Student: Which surface of the target, a phage dihydrofolate reductase from unclassified Caudoviricetes, does this minibinder cover?

Target: MIKMVVCSDKYGGIGLNNKLPWHCPEDLEYFKEQTLYKTVVMGRKTFESLPFEHGLPLRENVVLTNLFKPNTYCNKTLYTNAQGLLQYTETKRDIWIIGGKSIYDQLLPFVEEIHHTVISGEYECDTFMDVTQWTESSDWELKETKVLSDKAKVYIWRK

Starting binder: NDDDEEEELQELMAEFFGKLKGEIFDKMKKIKPAGKKFTDEQIKEVEKILDELFKKLFSEFSKKKNLTPEQKKRIEEEYEDYKKNLLKQAKL

Folding the sequences together gives this model.
């Protein structure tokens, strides 16, 4: 199953200068709880922005890129393209798309479940997701809402 | 050629370590679902399970793929480095 985790402000803003514009430990903990021991898929910019030498700890890290031949193992990390990723998902392992924007856009047609955290407040963003793709689509059903804090709620959408 | 051999090795590593990671993470989740600060005893347990998984999977993979001595050496070296890194992550 291919799942997506994304955190935005009320306008769909998801980033500023390749970083999160907010500090929300509760959303970070939620993210860790959902992805721990799972496969996480990200773009190269997102991978390079992580404060860890080999990607997120205690996860299988996969970088989606066209710069390498599909299914290339390098420095403890799998590099592949969208087709190679879809073949990899045939093992029935849960896969979490964690960003950035181009990866969300590319893989959204294959996503079956979205965990969308909405952060309260006003933030400057230079990168946006069109969140109406699931919040205002008959293809998606809101299954659950979780309050993480007075500033953050998670909405779980399923096709 | 040397480039073709390295590409083949990288594909072999992707397949092997993809399977190994899946199996070890299934075991680690059972030991510590929250995934933080494994105790020294839990670290010893994870290392034992990982070595057992590696031995079994590597034996099967080596036969199935008819690995050359150089390919075996390279995968064994990567396993030791992977293990060291994984145990360090589990302790934090």
């Amino acid at each position: 199953m291919i799942k997506m985790v994304v955190c935005s402000d009320k306008y769909g803003g998801i980033g500023l200068n390749n970083k999160l514009p907010w500090h929300c430990p509760e959303d970070l903990e939620y993210f860790k709880e959902q992805t721990l021991y799972k496969t996480v898929v990200m773009g190269r910019k997102t991978f390079e922005s992580l404060p860890f030498e080999h990607g997120l700890p205690l996860r299988e890290n996969v970088v989606l890129t066209n710069l390498f031949k599909p299914n290339t193992y390098c420095n403890k990390t799998l590099y592949t393209n969208a087709q190679g990723l879809l073949q990899y998902t045939e093992t029935k392992r849960d896969i979490w798309i964690i960003g950035g924007k181009s990866i969300y856009d590319q893989l959204l047609p294959f996503v079956e479940e979205i965990h969308h955290t909405v952060i309260s407040g006003e933030y400057e963003c230079d990168t946006f997701m069109d969140v109406t793709q699931w919040t205002e689509s008959s293809d998606w059903e809101l299954k659950e809402t979780k309050v993480l804090s007075d500033k953050a709620k998670v909405y779980i959408w399923r096709k | 050629n040397d480039d073709d051999e390295e590409e083949e090795l990288q594909e072999l590593m992707a397949e092997f370590f993809g399977k190994l990671k899946g199996e070890i993470f299934d075991k680690m989740k059972k030991i510590k679902p929250a995934g933080k600060k494994f105790t020294d005893e839990q670290i010893k347990e994870v290392e034992k399970i990982l070595d057992e998984l590696f031995k079994k999977l590597f034996s099967e993979f080596s036969k199935k793929k008819n690995l050359t001595p150089e390919q075996k050496k390279r995968i064994e070296e990567e396993y030791e480095d992977y293990k060291k890194n994984l145990l360090k992550q589990a302790k934090l």

Tutor: A patch of loops and strands. The binder's first helix lies across target Tyr37, Leu58 to Glu60, Thr72 and Tyr73, while its third meets Pro57, Leu58, Tyr73 and Lys76. All structures and binding effects here are computed, not measured. Each design is compared with the template, the best binder so far.

Student: What does A14Y+P33E+L86K do?

Tutor: The modelled interface deteriorates sharply, with no reliable placement of the binder. Ala14 in the first helix, Pro33 in the following loop and Leu86 in the third helix only graze the target beforehand. Added bulk or charge may fit poorly, but no single replacement can be blamed.

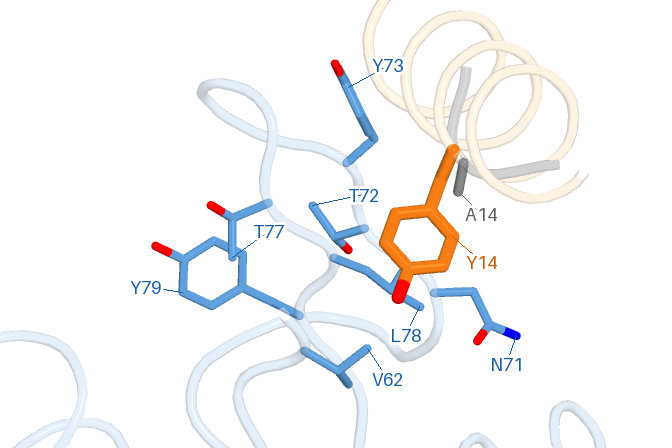
A14Y, laid onto the earlier pose near target Asn71, Tyr73 and Leu78, with the old side chain gray, the new orange and target residues blue. Each close-up shows one of several predicted models, with close polar atoms joined by dashes; the description keeps to bonds found in a majority of the models.

Student: And Q89E, in the third helix?

Tutor: Predicted affinity is higher, and this becomes the template. Like the glutamine, Glu89 rests against target Pro57 and Leu58 and hydrogen-bonds to the Leu58 backbone. Those contacts don't explain the gain, though a negative charge may suit a surface bearing Arg59 and Lys76.

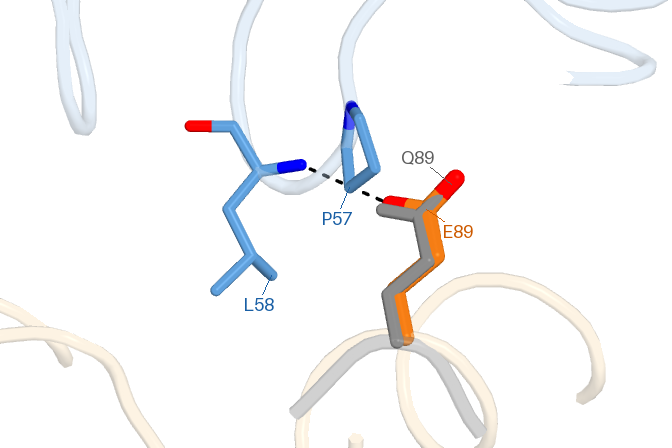
Q89E beside target Pro57 and Leu58.

Student: What about A34G+E78R?

Tutor: Computed binding goes down steeply. Glu78, in the third helix, leans on target Tyr73 and hydrogen-bonds to it. Arg78 instead forms a salt bridge with target Glu53, and the binder sits differently. Loop position 34 makes only glancing contact either way, so I suspect the arginine, although it isn't isolated.

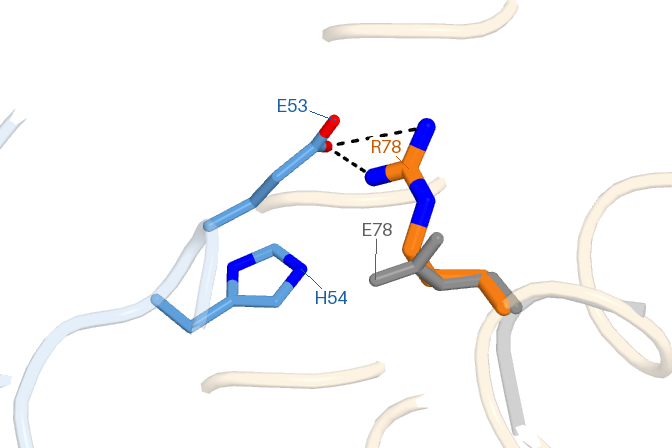
E78R near target Glu53 and His54, with the old binder laid onto the new pose.

Student: How does G18A+G35H+L86F fare?

Tutor: Predicted affinity is much lower. Gly18, in the first helix, has a backbone hydrogen bond to target Lys92, whereas Ala18 meets target Tyr88. His35 in the loop bonds to target Glu29, and Phe86 presses on target Leu58. Despite these contacts, larger side chains may crowd places where glycine fits.

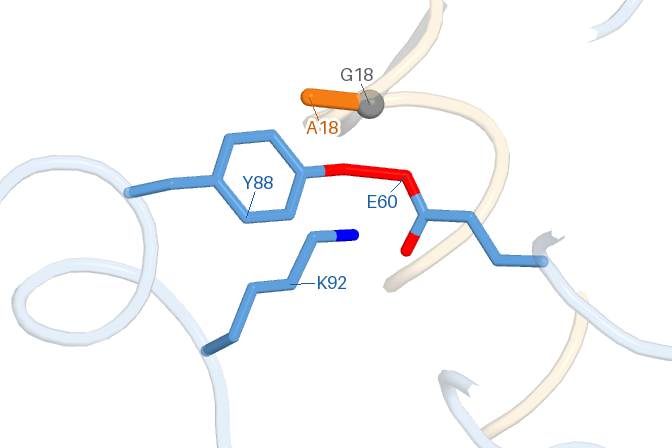
G18A near target Glu60, Tyr88 and Lys92.

Student: And K32Y alone?

Tutor: The modelled interface deteriorates badly. This loop residue keeps its backbone hydrogen bond to target Tyr37, yet the binder shifts position. Perhaps the ring is hard to accommodate in the original arrangement; the contacts don't settle it.

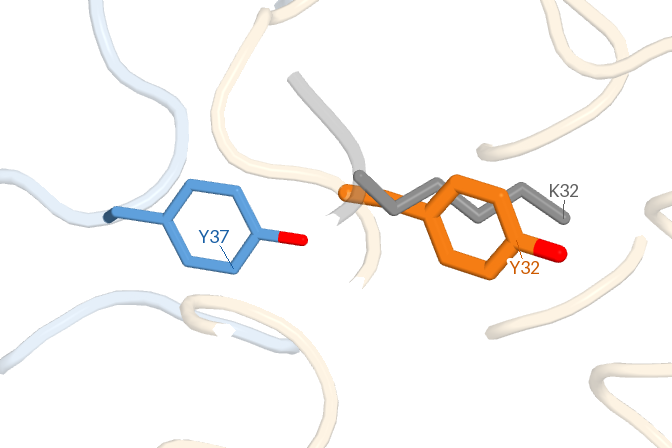
K32Y beside target Tyr37.

Student: What comes of E7Y+D26E+E89D?

Tutor: Computed binding is about level, so the template stays. In the first helix, Tyr7 trades a salt bridge with target Lys69 for contact with Lys69 and Thr72 and a bond to the Pro70 backbone. Glu26 lacks the aspartate's salt bridge to target Arg93. The shorter Asp89 still touches target Pro57 and Leu58 but loses the backbone hydrogen bond. Gains and losses may cancel.

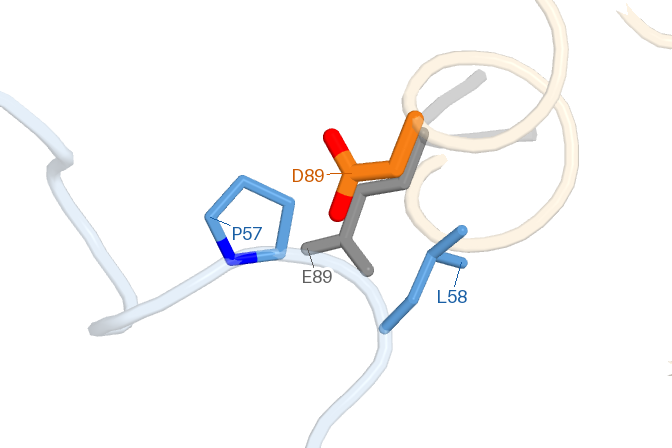
E89D beside target Pro57 and Leu58.

Student: What happens with M13V+M28V+A34V?

Tutor: Predicted affinity is far lower, and the binder finds no dependable position. In the template, first-helix Met13 and Met28 lie against target Tyr73 and Tyr37 respectively, while Ala34 just brushes target Leu36. Valine is shorter than methionine and less suited to helices, so reach or helix stability may suffer.

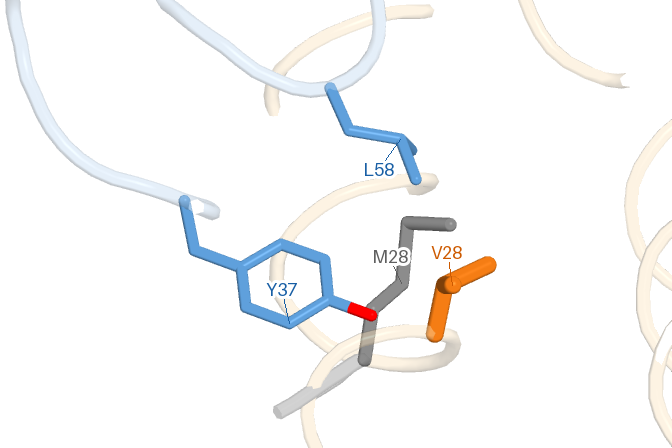
M28V near target Tyr37 and Leu58.

Student: How about K29R+N85I?

Tutor: The modelled interface improves, and both replacements enter the template. Arg29, in the first helix, stays against target Tyr37 and near the similarly charged Lys38. In the third helix, Ile85 keeps the asparagine's contact with target Lys76 and adds His54, plausibly offering better nonpolar packing. Target Lys76 also switches its salt bridge from binder Asp81 to Glu78. Either replacement could account for the gain.

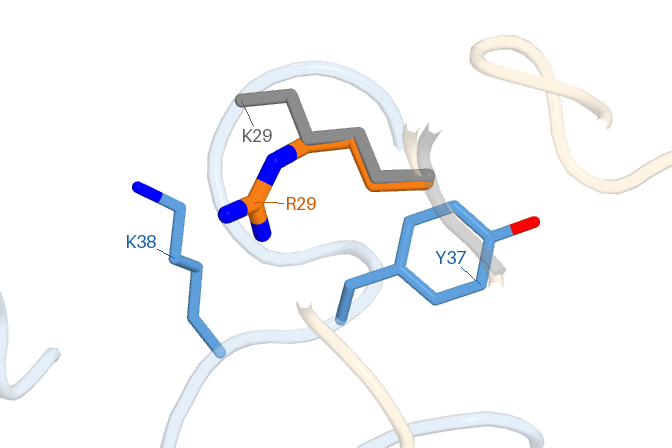
K29R beside target Tyr37 and Lys38.

Student: What does E7S do?

Tutor: Predicted affinity is essentially unchanged, and the template stands. Ser7 hydrogen-bonds to target Lys69 where glutamate makes a salt bridge, suggesting that this charge pair contributes little.

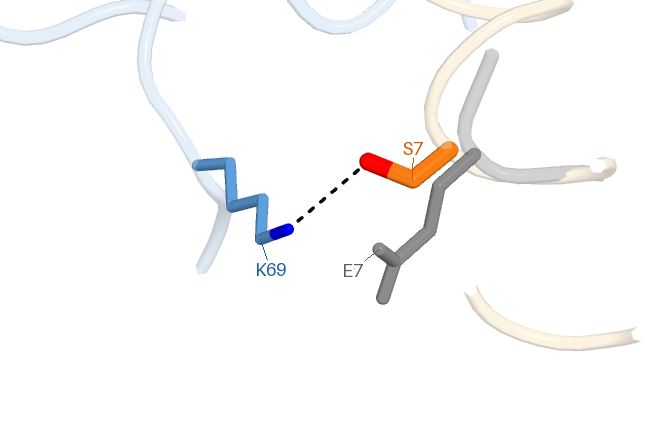
E7S beside target Lys69.

Student: And G22D+F25Y+Y82F?

Tutor: Computed binding goes down a long way. Phe25, in the first helix, nestles among target Tyr37, Leu58, Arg59 and Glu60. In the variant the binder relocates: Tyr25 bonds to target Glu33, third-helix Phe82 meets target Tyr37, and first-helix Asp22 forms salt bridges with target Lys38 and Arg93. The new charge might favor that displacement, but the effects can't be separated.

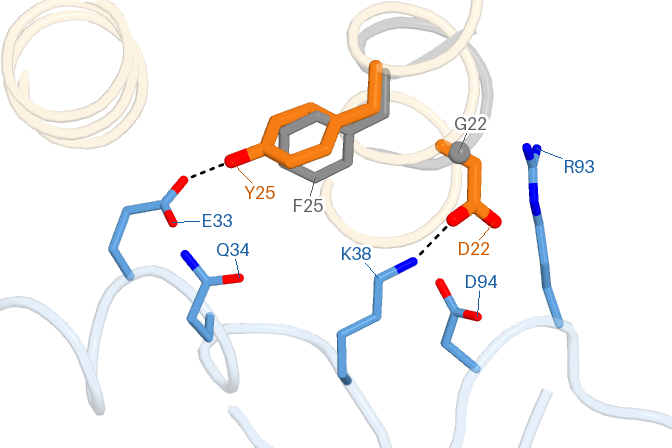
F25Y and G22D near target Glu33, Lys38 and Arg93, with the old binder laid onto the new pose.

Student: What about K21Q+F25Y+K32N?

Tutor: Predicted affinity is higher, making this the new template. Here Tyr25 keeps the phenylalanine's neighbors and adds hydrogen bonds to target Lys76 and the Arg59 backbone, so tyrosine alone doesn't explain the previous result. Gln21, in the same helix, stays against target Glu60 and bonds to Tyr73 instead of the Lys76 backbone. Asn32 preserves the backbone bond to target Tyr37. Binder Glu78 also gains contact with target Cys74 and the Asn75 backbone, while Met13 leaves target Tyr73. The richer hydrogen bonding may help, but the credit belongs to the set.

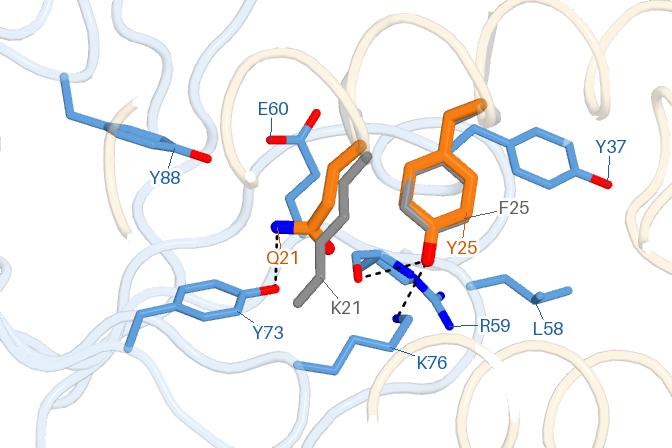
F25Y and K21Q among target Tyr37, Leu58, Arg59, Glu60, Tyr73 and Lys76.

Student: How does D81E+Y82I turn out?

Tutor: The modelled interface deteriorates. In this template, third-helix Tyr82 lies against target Lys76, whereas Ile82 only skims target Tyr73. Glu81 loses the aspartate's faint contact with target Asn75. Binder Tyr25 and Leu86 also let go of Lys76, so a ring at 82 may help hold that lysine in place.

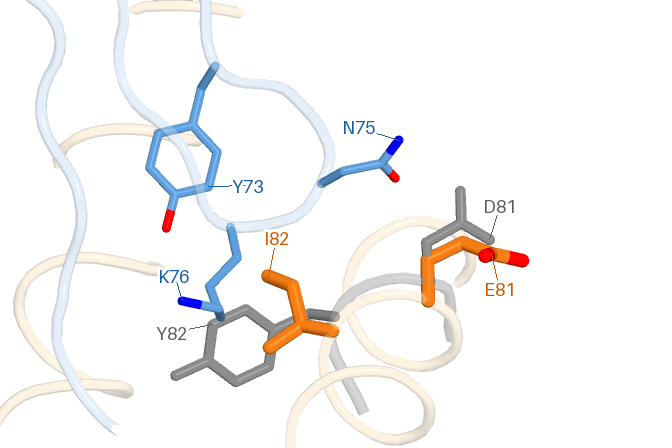
Y82I and D81E near target Tyr73, Asn75 and Lys76.

Student: And E78Y?

Tutor: Computed binding goes down sharply. Glu78 fits against target Tyr73 and Cys74 and bonds to the Asn75 backbone. Tyr78 goes to target Glu53 and His54 instead, while binder Leu86 and Glu89 lose target Lys76. Arginine also ends up at Glu53, which suggests that glutamate helps keep the third helix seated.

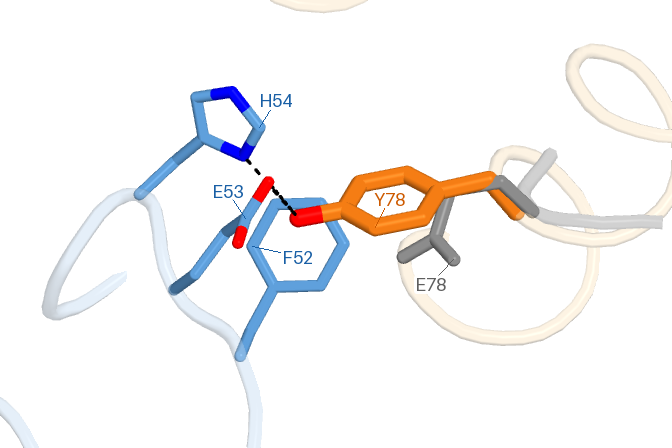
E78Y near target Phe52, Glu53 and His54, with the old binder laid onto the new pose.

Student: What does E7Q give?

Tutor: Much the same predicted affinity, so it isn't kept. Glu7 has no lasting partner in this template. Gln7 reaches target Lys69 and bonds to the Pro70 backbone, but these edge contacts apparently add little.

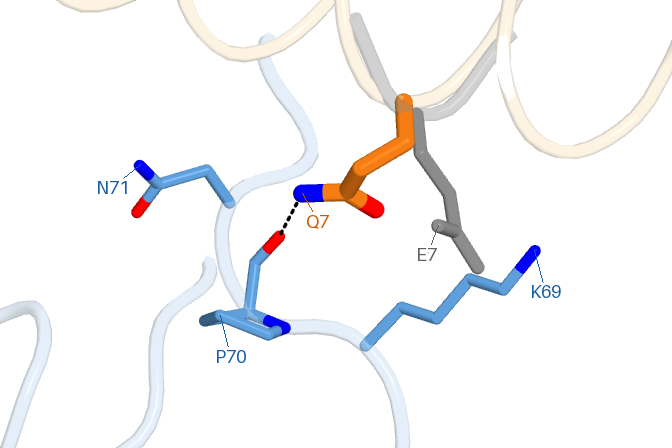
E7Q near target Lys69, Pro70 and Asn71.

Student: And E7Q+Y82F+L87Y?

Tutor: The modelled interface holds steady, as does the template. Gln7 behaves as before, and third-helix position 87 stays clear of the target with either residue. Phe82 still lies against target Lys76, suggesting that the hydroxyl is dispensable.

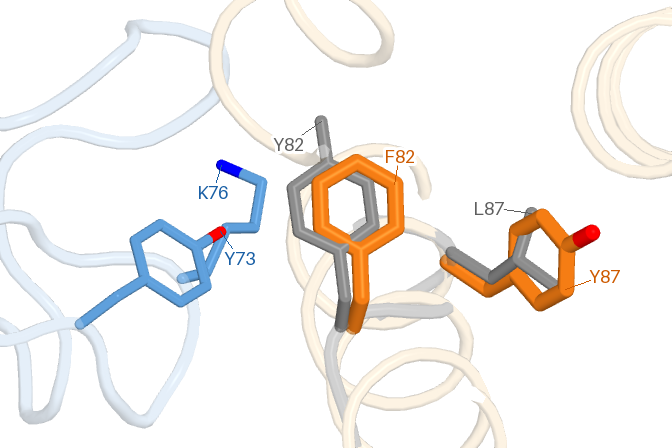
Y82F and L87Y, with target Tyr73 and Lys76.

Student: What about D3E+E7Q+Y82F?

Tutor: Computed binding hardly moves, and nothing is carried forward. Position 3, early in the first helix, engages the target with neither acid. Gln7 bonds to the target Pro70 backbone, and Phe82 again keeps target Lys76, consistent with the ring being what matters.

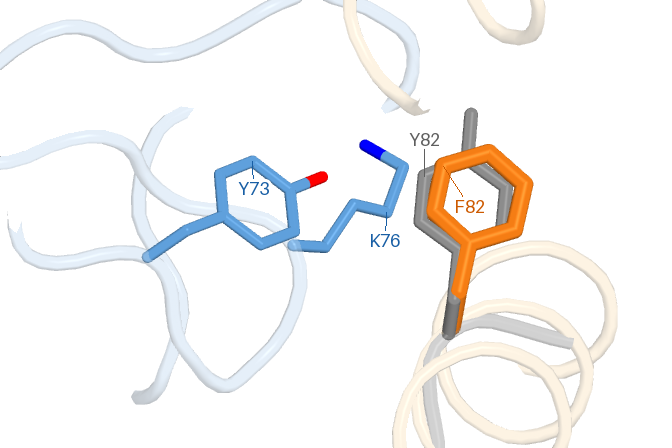
Y82F near target Tyr73 and Lys76.

Student: How does E52K+K65F+D81N fare?

Tutor: Predicted affinity is about the same, leaving the template in place. Positions 52 and 65, in the second helix, make no persistent target contact before or after. Asn81 turns a slight touch on target Asn75 into a hydrogen bond, without evident benefit.

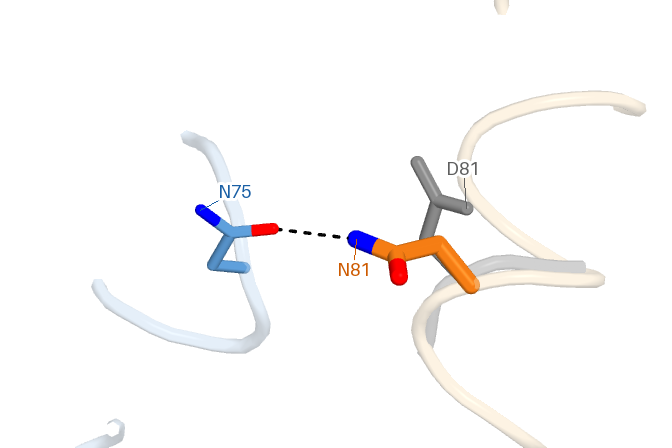
D81N beside target Asn75.

Student: Which design is best overall?

Tutor: The one carrying Q89E, K29R+N85I and K21Q+F25Y+K32N. Its predicted affinity is far higher than the starting binder's, and its interface is modelled with confidence.

Final binder: NDDDEEEELQELMAEFFGKLQGEIYDKMRKINPAGKKFTDEQIKEVEKILDELFKKLFSEFSKKKNLTPEQKKRIEEEYEDYKKILLKEAKL

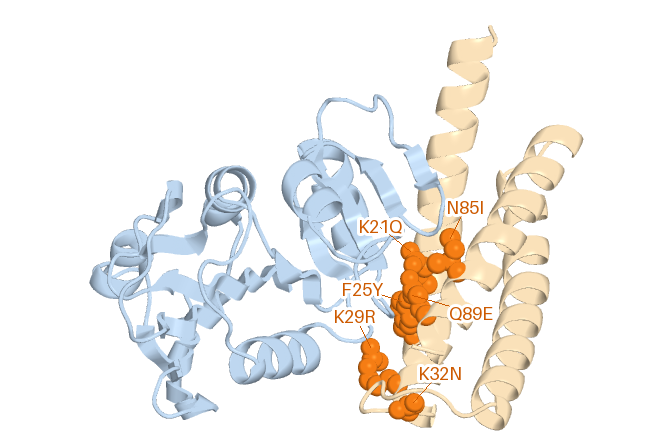
The final complex, with the target pale blue, the binder pale orange and side chains that differ from the start as orange spheres.

Student: So what does this target want from a binder?

Tutor: In the first helix, the predictions favor an aromatic residue at 25, among target Tyr37 and Leu58 to Glu60, where tyrosine can also hydrogen-bond. Phe17 and Gln21 engage target Tyr73, while long side chains at 28 and 29 and the backbone at 32 hold target Tyr37.

In the third helix, they favor glutamate at 78 against target Tyr73 to Asn75, with a ring at 82 and nonpolar Ile85 and Leu86 around target Lys76. Glutamate at 89 bonds to the target Leu58 backbone and, in the final model, forms a salt bridge with Lys76. Position 7 tolerates varied residues.

They disfavor tyrosine at 32 or 78. With less certainty, because these come in combinations, they also argue against arginine at 78, isoleucine at 82, valines at 13 and 28, and enlarging the small residues at 14, 18, 22 and 35. New contacts, even salt bridges, bring no predicted benefit here when the binder leaves its original seat to make them.